The target was enoyl-CoA hydratase from Actinomycetes: MAAIRAFPRPVVGAVNGPAAGVGVSLALACDLTVATKSSYFLVALTKVGLMPDGGATALVAASIGRARAMKMALLAERLPAREALTAGLIADVYSDDEFASAVENLTRRLTNGPGDASRWTKDAVNDATLTELDNAFARERNGQLELLATPDFEEGVTAFRKKRPAAFRRT

The starting binder was this nanobody, numbered sequentially: EVQLVESGGGLVQAGGSLGLSCSASGLTFIAFLMGWYRQAPGKQREFVARISIQGITAYADTVKGRFTISRDNAKNTVYLQMNSLKPEDTAVYYCSSLTDYIDLYWGQGTLVTVSS

Structure prediction before any mutation:
Amino acid sequence: MAAIRAFPRPVVGAVNGPAAGVGVSLALACDLTVATKSSYFLVALTKVGLMPDGGATALVAASIGRARAMKMALLAERLPAREALTAGLIADVYSDDEFASAVENLTRRLTNGPGDASRWTKDAVNDATLTELDNAFARERNGQLELLATPDFEEGVTAFRKKRPAAFRRT
Amino acid sequence: EVQLVESGGGLVQAGGSLGLSCSASGLTFIAFLMGWYRQAPGKQREFVARISIQGITAYADTVKGRFTISRDNAKNTVYLQMNSLKPEDTAVYYCSSLTDYIDLYWGQGTLVTVSS
């Protein structure tokens, strides 16, 4: 995550299928993220009593706002590529059979662009929008440490294995 | 097809040590969480240890301080170093893997027998 943000050139995120958990975090840490029409995004760890990881809480919220980020993270709902585009999670969507050529064309346009201007622009946009990313890494790590030790995680795994609803604790 | 293969089980005397390993094949990405469970004859499968992709560990109270879990993310392989073994540690040890897609996979198990 930090390496992508620090890289002195634009990084393209090319999503050609389901992206879940840290895969969402990696995709959204890229500077220009595009997807195939058949792709979707999923932050699903609450289904087993855990929380998002890899900076997803900050990256998703910075892209689509608090309300949609809460829905995605708390309810573990898939966000299809077209809805992700409309919500502002990603920059573009392409048909599955055109995707490879579209990504090559996009990459070529960035490679032919001005290097220093692109670096300064990337840094400025990130500084304006990702101020909470490092805090999110810390919050997610600390929360996950706690959650991995809970009975709710064991119940979540057990319920999933037995194909039944989880009976999570209220306390 | 995703497969988890345990190795390293066997017979050991009380107070001894044993190392288990488990490799996950058929996954196209690094597993979010890997871990170990065990099942003694006539008992329920119980949690032993787990480790996240980021290295966050958790242990059952009965093994804390004696067992150490580690992983090699590049190989999707998890290890369990078991020290100061007791007869109560006798069980079939199962490797588990949980993905960010909430796919849960289990190995076939490896028998660990601790003699008194």
């Amino acid at each position: 995550m930090a390496a992508i943000r620090a890289f002195p050139r634009p990084v393209v995120g090319a999503v050609n299928g389901p992206a879940a958990g840290v895969g969402v975090s990696l995709a959204l840490a890229c500077d220009l993220t595009v997807a195939t029409k058949s792709s979707y995004f999923l932050v699903a760890l609450t289904k087993v009593g855990l929380m998002p990881d890899g900076g997803a809480t900050a990256l998703v919220a910075a892209s689509i706002g608090r309300a949609r980020a809460m829905k995605m993270a708390l309810l573990a709902e898939r966000l299809p590529a077209r809805e992700a585009l409309t919500a502002g999670l990603i920059a573009d969507v392409y048909s599955d059979d055109e995707f490879a050529s579209a990504v090559e064309n996009l990459t070529r346009r960035l490679t032919n662009g001005p290097g220093d201007a692109s670096r300064w622009t990337k840094d400025a946009v990130n500084d304006a929008t990702l101020t909470e990313l490092d805090n999110a890494f810390a919050r997610e790590r600390n929360g996950q440490l706690e959650l991995l030790a809970t009975p709710d995680f064991e119940e979540g795994v057990t319920a999933f294995r037995k194909k039944r609803p989880a009976a999570f604790r209220r306390t | 097809e995703v497969q988890l293969v345990e190795s390293g089980g066997g017979l050991v005397q009380a107070g001894g040590s044993l190392g288990l390993s488990c490799s996950a094949s058929g996954l196209t990405f690094i597993a979010f969480l890997m871990g170990w469970y065990r099942q003694a004859p006539g008992k329920q499968r119980e949690f032993v240890a787990r480790i996240s992709i980021q290295g966050i560990t958790a242990y059952a109270d009965t093994v804390k301080g004696r067992f150490t879990i580690s992983r090699d993310n590049a190989k999707n392989t998890v290890y369990l170093q078991m020290n100061s073994l007791k007869p109560e540690d006798t069980a079939v040890y199962y490797c588990s893997s949980l993905t960010d897609y909430i796919d849960l996979y289990w190995g076939q198990g490896t028998l660990v027998t601790v003699s008194s």

All structures and outcomes here were computed, not measured.

The first round put alanine in place of the binder's Arg50 (CDR2) and isoleucine in place of Asp100 (CDR3). The starting design had no reliable pose, so their contacts were unknown. The pair was predicted to be detrimental to binding. The variant's pose was also uncertain, leaving the loss unexplained, and the starting design remained the running best.

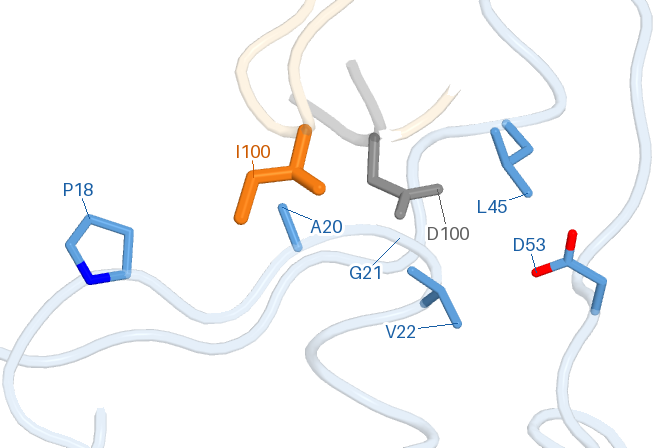
Isoleucine (orange) in place of Asp100 (gray), with target residues including Ala20, Gly21 and Val22 in blue. Dashes in these pictures mark polar contacts in a single prediction; the discussion ignores those that don't recur across predictions.

Round two tried alanine in place of Tyr101, a CDR3 residue whose contacts were likewise unknown. Next to the running best, the variant was predicted to bind better, and it was carried forward. Ala101 only grazed the target's Ala20, Leu42 and Ala44, suggesting that the bulky tyrosine had obstructed docking.

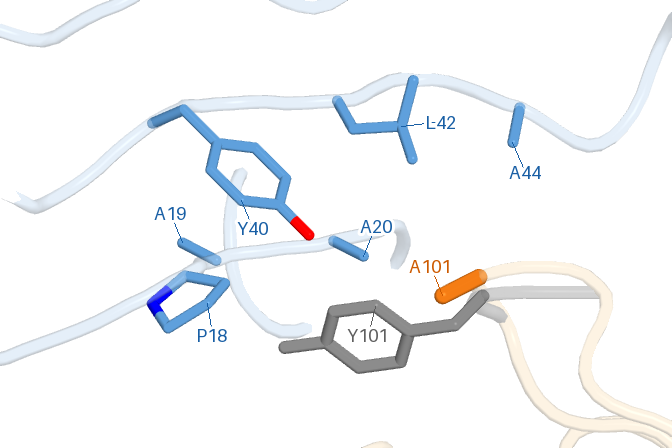
Alanine in place of Tyr101, with target Ala20, Leu42 and Ala44.

Round three put tyrosine in place of Phe32 (CDR1), which lay against the target's Leu45, Leu50, Asp53 and Gln144. Predicted affinity improved, and the replacement was kept. The new ring packed against target Val22, Leu45, Asp53 and Gln144, and the residue hydrogen-bonded to the last two. Its hydroxyl probably satisfied the polar side of a partly greasy site.

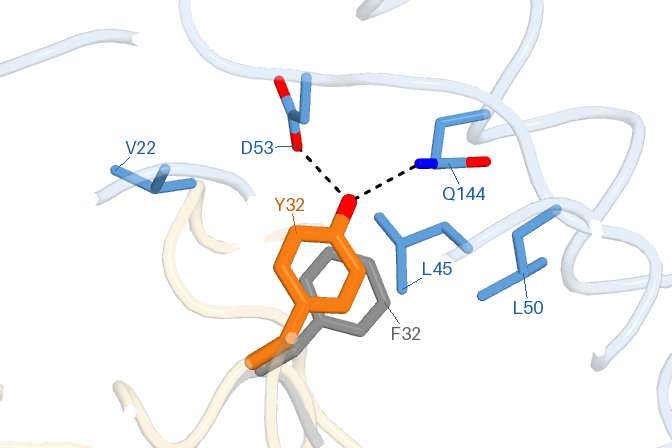
Tyrosine in place of Phe32, with target Val22, Leu45, Asp53 and Gln144.

Round four combined phenylalanine in place of Tyr32 with tryptophan in place of Asp100. Tyr32 held the contacts just described, while Asp100 touched the target's Ala20 and Gly21 and hydrogen-bonded to its Val22 backbone. The pair made the modelled binder far less sticky and was dropped. No reliable pose remained, perhaps because both positions had given up hydrogen-bonding oxygens.

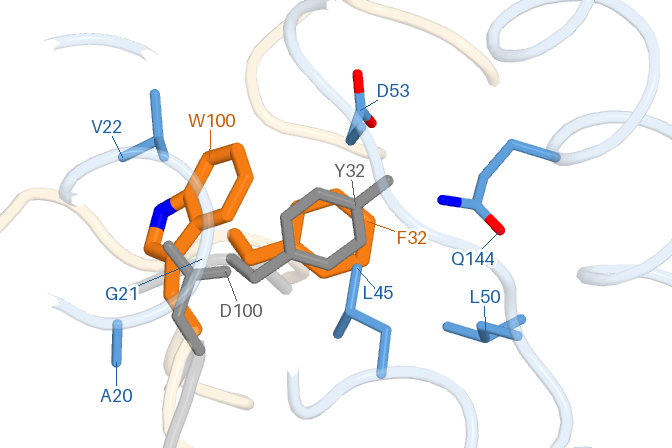
Phenylalanine in place of Tyr32 and tryptophan in place of Asp100, with target Val22, Asp53 and Gln144.

Round five tried threonine in place of Ser52 (CDR2), which had no consistent contact with the target. Afterward, computed affinity was about the same, so serine stayed. Threonine's extra methyl group presumably let it reach target Leu148, but that contact brought no evident benefit.

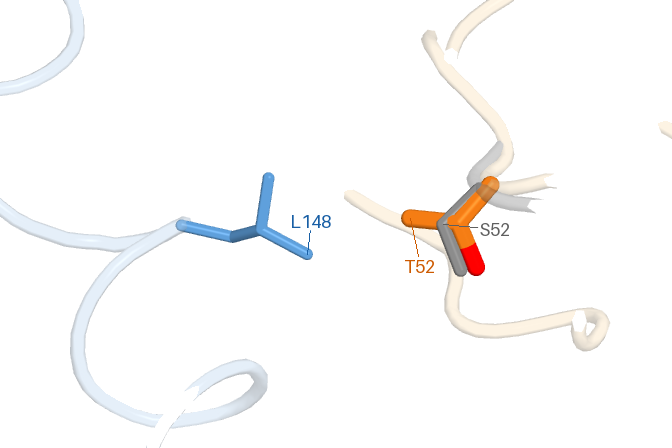
Threonine in place of Ser52, with target Leu148.

Round six put glycine in place of Tyr32, the hydrogen-bonding partner of target Asp53 and Gln144. This was predicted to be highly detrimental to binding and was discarded. Glycine made no lasting contact, and although the binder's Ala58 now met target Leu148, that apparently could not compensate for the missing ring and hydroxyl.

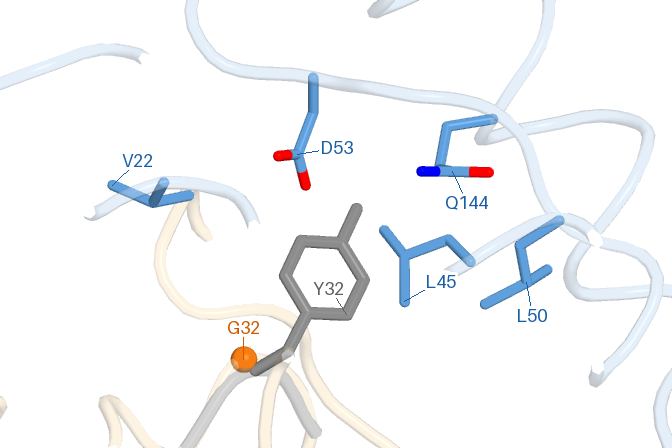
Glycine in place of Tyr32, with target Val22, Leu45, Asp53 and Gln144.

Round seven tried tryptophan in place of that same Tyr32. The variant was predicted to bind worse than the running best, so tyrosine stayed. Tryptophan reached the target's Leu50 and Leu148 and still hydrogen-bonded to Asp53, but lost the Val22 contact and the bond to Gln144. Placement of the polar group seemed to matter more than ring size.

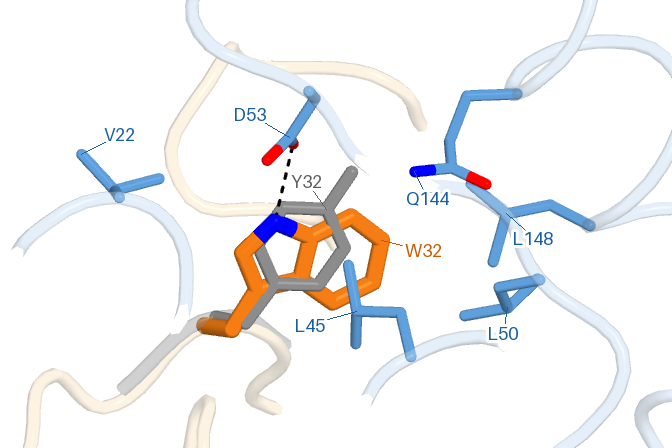
Tryptophan in place of Tyr32, with target Leu50, Asp53, Gln144 and Leu148.

Round eight paired leucine in place of Ile56 (CDR2) with valine in place of Ile102 (CDR3). Ile56 rested on the target's helical Arg141, Gln144, Leu145 and Leu148, and Ile102 on its Ala44, Leu45, Val48 and Phe160. Predicted affinity improved, and both were kept. Leu56 no longer touched target Leu148, nor Val102 target Val48. The reshaped hydrophobic side chains may have fitted more comfortably, but the contacts did not explain the gain.

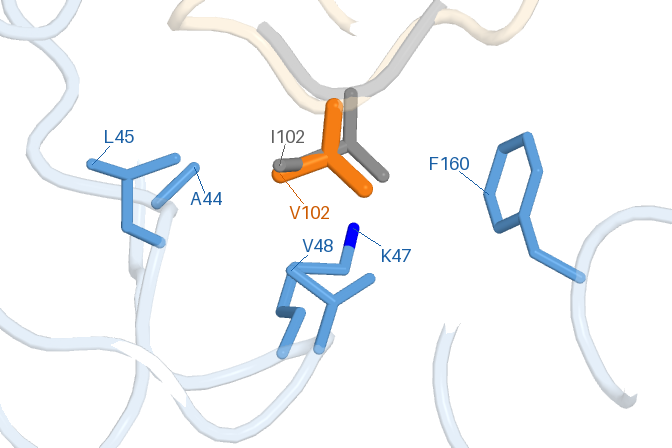
Valine in place of Ile102, with target Ala44, Leu45, Val48 and Phe160.

Round nine put arginine in place of Asp100, which lay along the target's Ala20 to Val22 and bonded to the backbone there. This left the modelled binder far less sticky, and aspartate was retained. The pose became uncertain. A short carboxylate can accept a hydrogen bond from a backbone amide, a role that long, positive arginine probably could not fill.

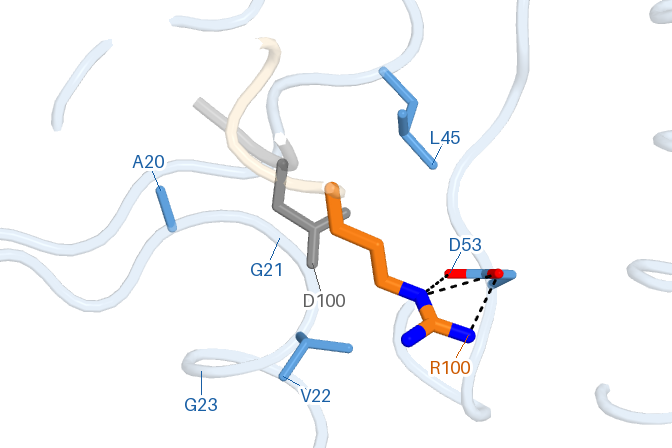
Arginine in place of Asp100, with target Ala20, Gly21 and Val22.

Round ten brought threonine in place of Ser52, leucine in place of Gln54 (CDR2) and glutamate in place of Asp103 (CDR3). Ser52 had no regular partner, Gln54 touched and hydrogen-bonded to target Asp53, and Asp103 brushed target Phe160. Computed affinity was higher afterward, and all three were carried forward. Thr52 met target Leu148, Leu54 lay against Asp53 without the bond, and Glu103 stayed marginal. The binder's Tyr32 stopped packing against target Gln144. Since threonine alone had been neutral, leucine was a plausible contributor, though it was never tested separately.

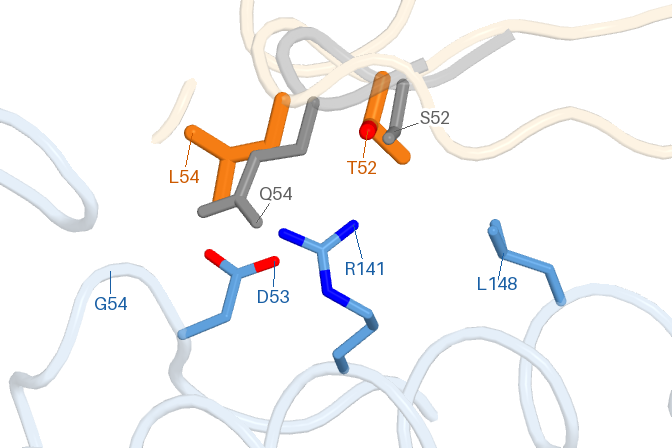
Leucine in place of Gln54 and threonine in place of Ser52, with target Asp53 and Leu148.

Round eleven put asparagine in place of Ile30 (CDR1) and isoleucine in place of Arg50. Ile30 touched target Val22, while Arg50 bonded to the target's Leu148 backbone, leaned on its Phe153 and formed a salt bridge with its Glu154. The pair was predicted to benefit binding and joined the running best. Asn30 only skimmed target Ala20, Val22 and Gly23, and Ile50 kept just the Phe153 contact. Elsewhere, the binder's Leu98 gained target Val48, and its Thr52 lost target Leu148. Arginine's polar bonds may not have repaid the cost of shedding water, though neither replacement could be credited alone.

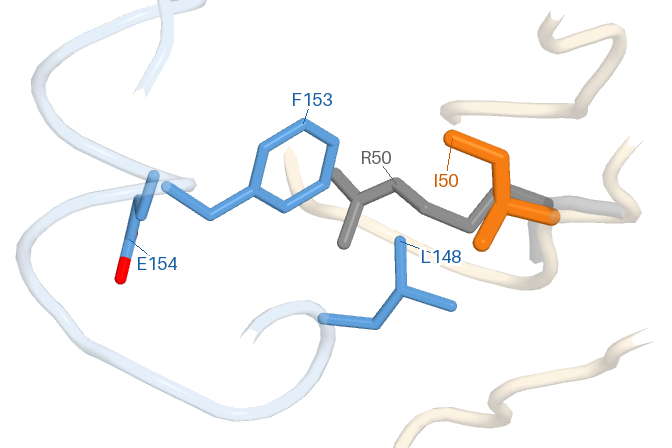
Isoleucine in place of Arg50, with target Leu148, Phe153 and Glu154.

Round twelve tried asparagine in place of Leu104 (CDR3), which sat against the target's Phe160 and Arg161. Next to the running best, the variant was predicted to bind far worse and was set aside. It had no dependable pose, possibly because a polar amide suited neither the aromatic ring nor arginine's hydrocarbon stem.

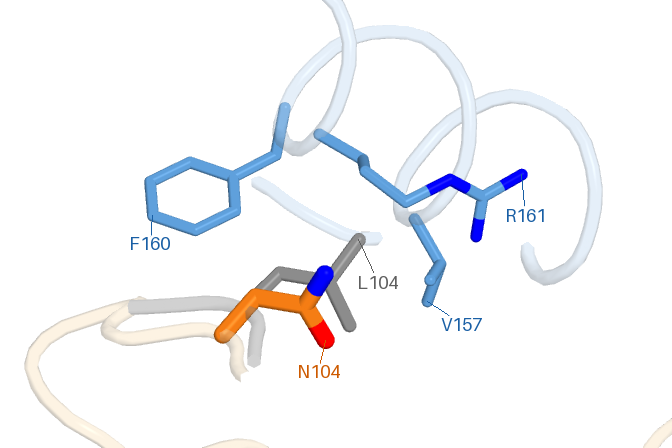
Asparagine in place of Leu104, with target Val157, Phe160 and Arg161.

Round thirteen combined valine in place of Tyr32, still bonded to target Asp53 and Gln144, with alanine in place of Leu98 (CDR3), which touched target Val48. Predicted affinity fell sharply, and neither was kept. The binder could not be placed reliably, perhaps because the shorter side chains no longer reached their partners.

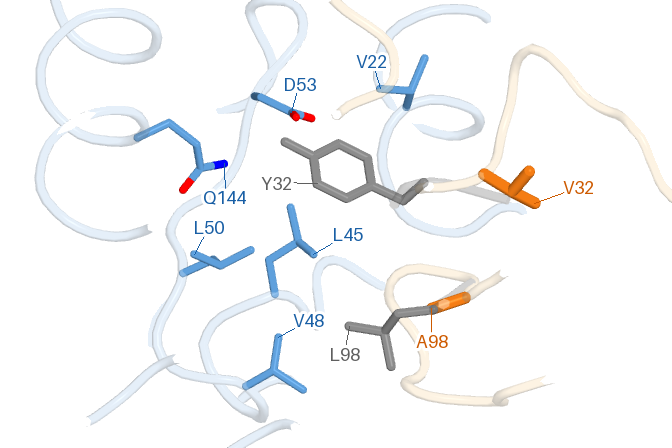
Valine in place of Tyr32 and alanine in place of Leu98, with target Val48, Asp53 and Gln144.

Round fourteen put tryptophan in place of Tyr32 and phenylalanine in place of Leu54. Both old residues contacted target Val22 and Asp53. The pair rendered the modelled binder less sticky and was dropped. Phe54 added target Gly54 and the binder's Asp100 gained packing against Val22, but Trp32 again lacked the bond to target Gln144, a likely contributor to the loss.

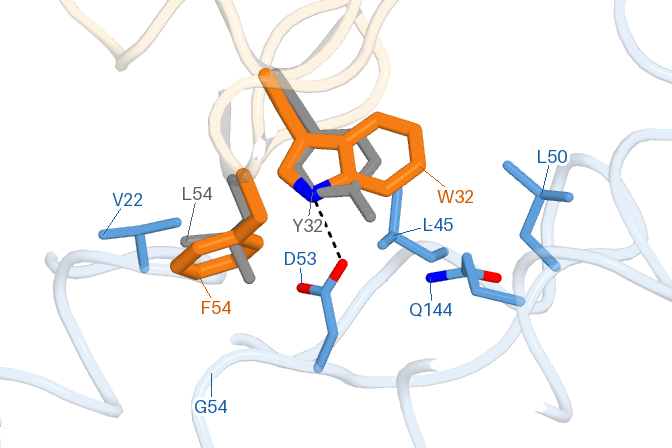
Tryptophan in place of Tyr32 and phenylalanine in place of Leu54, with target Val22, Asp53, Gly54 and Gln144.

Round fifteen tried valine in place of Leu104, the neighbor of target Phe160 and Arg161. Computed affinity was much lower afterward, so leucine stayed. Valine touched the target's Val157 and Phe160 but missed Arg161, and the binder's Phe29 (CDR1) lost target Pro18 and Ala20. Hydrophobicity alone seemed insufficient, and leucine's reach may have helped seat the whole binder.

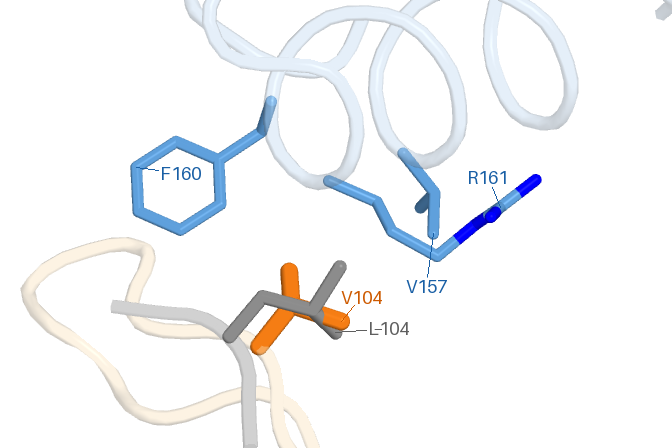
Valine in place of Leu104, with target Val157, Phe160 and Arg161.

Round sixteen paired valine in place of Tyr32 with phenylalanine in place of Asp100. The tyrosine had bonded to the target's Asp53 and Gln144, and the aspartate to its Val22 backbone. The pair was predicted to be strongly detrimental and was discarded. No trustworthy pose emerged, plausibly because neither nonpolar side chain could supply those bonds.

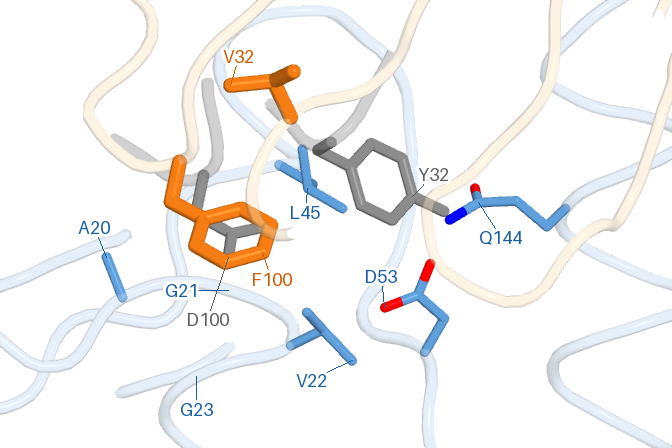
Valine in place of Tyr32 and phenylalanine in place of Asp100, with target Val22, Asp53 and Gln144.

Round seventeen put aspartate in place of Leu54, which touched target Val22 and Asp53, and threonine in place of Leu56, which touched target Arg141, Gln144 and Leu145. The variant was predicted to bind far worse than the running best and was not kept. Asp54 held no stable contact, and Thr56 retained only Leu145. Lost packing and repulsion from the target's Asp53 were both plausible causes.

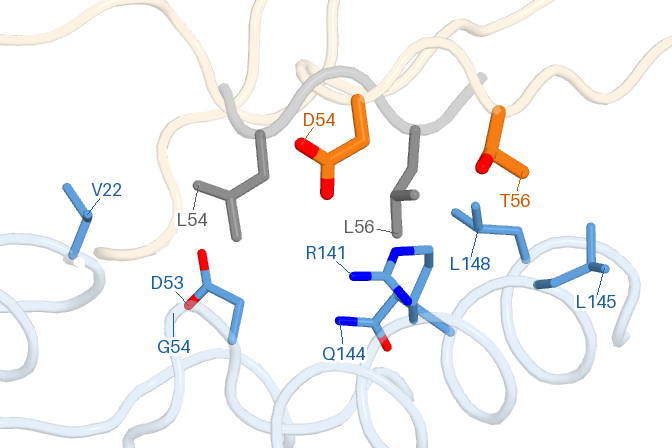
Aspartate in place of Leu54 and threonine in place of Leu56, with target Val22, Asp53, Arg141 and Leu145.

The overall best was the design from round eleven, which had a confidently modelled interface and was predicted to bind far better than the start. It carried Asn30, Tyr32, Ile50, Thr52, Leu54, Leu56, Ala101, Val102 and Glu103: EVQLVESGGGLVQAGGSLGLSCSASGLTFNAYLMGWYRQAPGKQREFVAIITILGLTAYADTVKGRFTISRDNAKNTVYLQMNSLKPEDTAVYYCSSLTDAVELYWGQGTLVTVSS

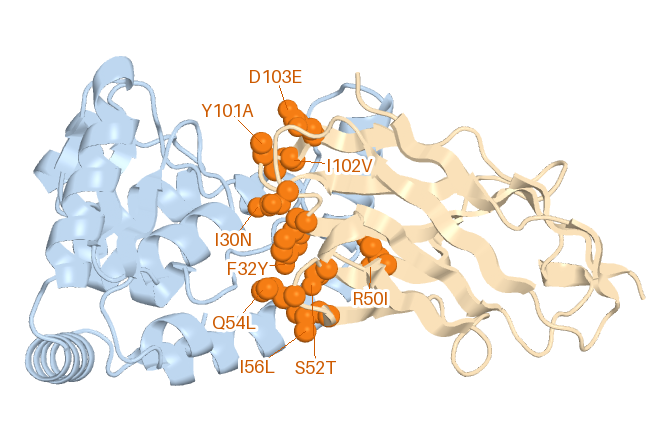
The final complex, with the target pale blue, the binder pale orange and side chains that differ from the start as orange spheres.

Against this target, the predictions favored two polar anchors on the binder: tyrosine at 32, bonding to target Asp53 and Gln144, and aspartate at 100, bonding to the target's Val22 backbone. Around them they favored aliphatic side chains, most clearly leucine at 104 against target Phe160 and Arg161. Supported only by combined replacements were Leu54 on target Val22 and Asp53, Leu56 along the target's Arg141 to Leu145, Ile50 on its Phe153, and Val102 on its Ala44, Lys47 and Phe160. At binder position 101, small alanine was preferred to tyrosine. The predictions disfavored shrinking or enlarging the binder's residue 32, putting a positive or hydrophobic side chain at 100, making 104 shorter or polar, and making 54 and 56 small and polar together.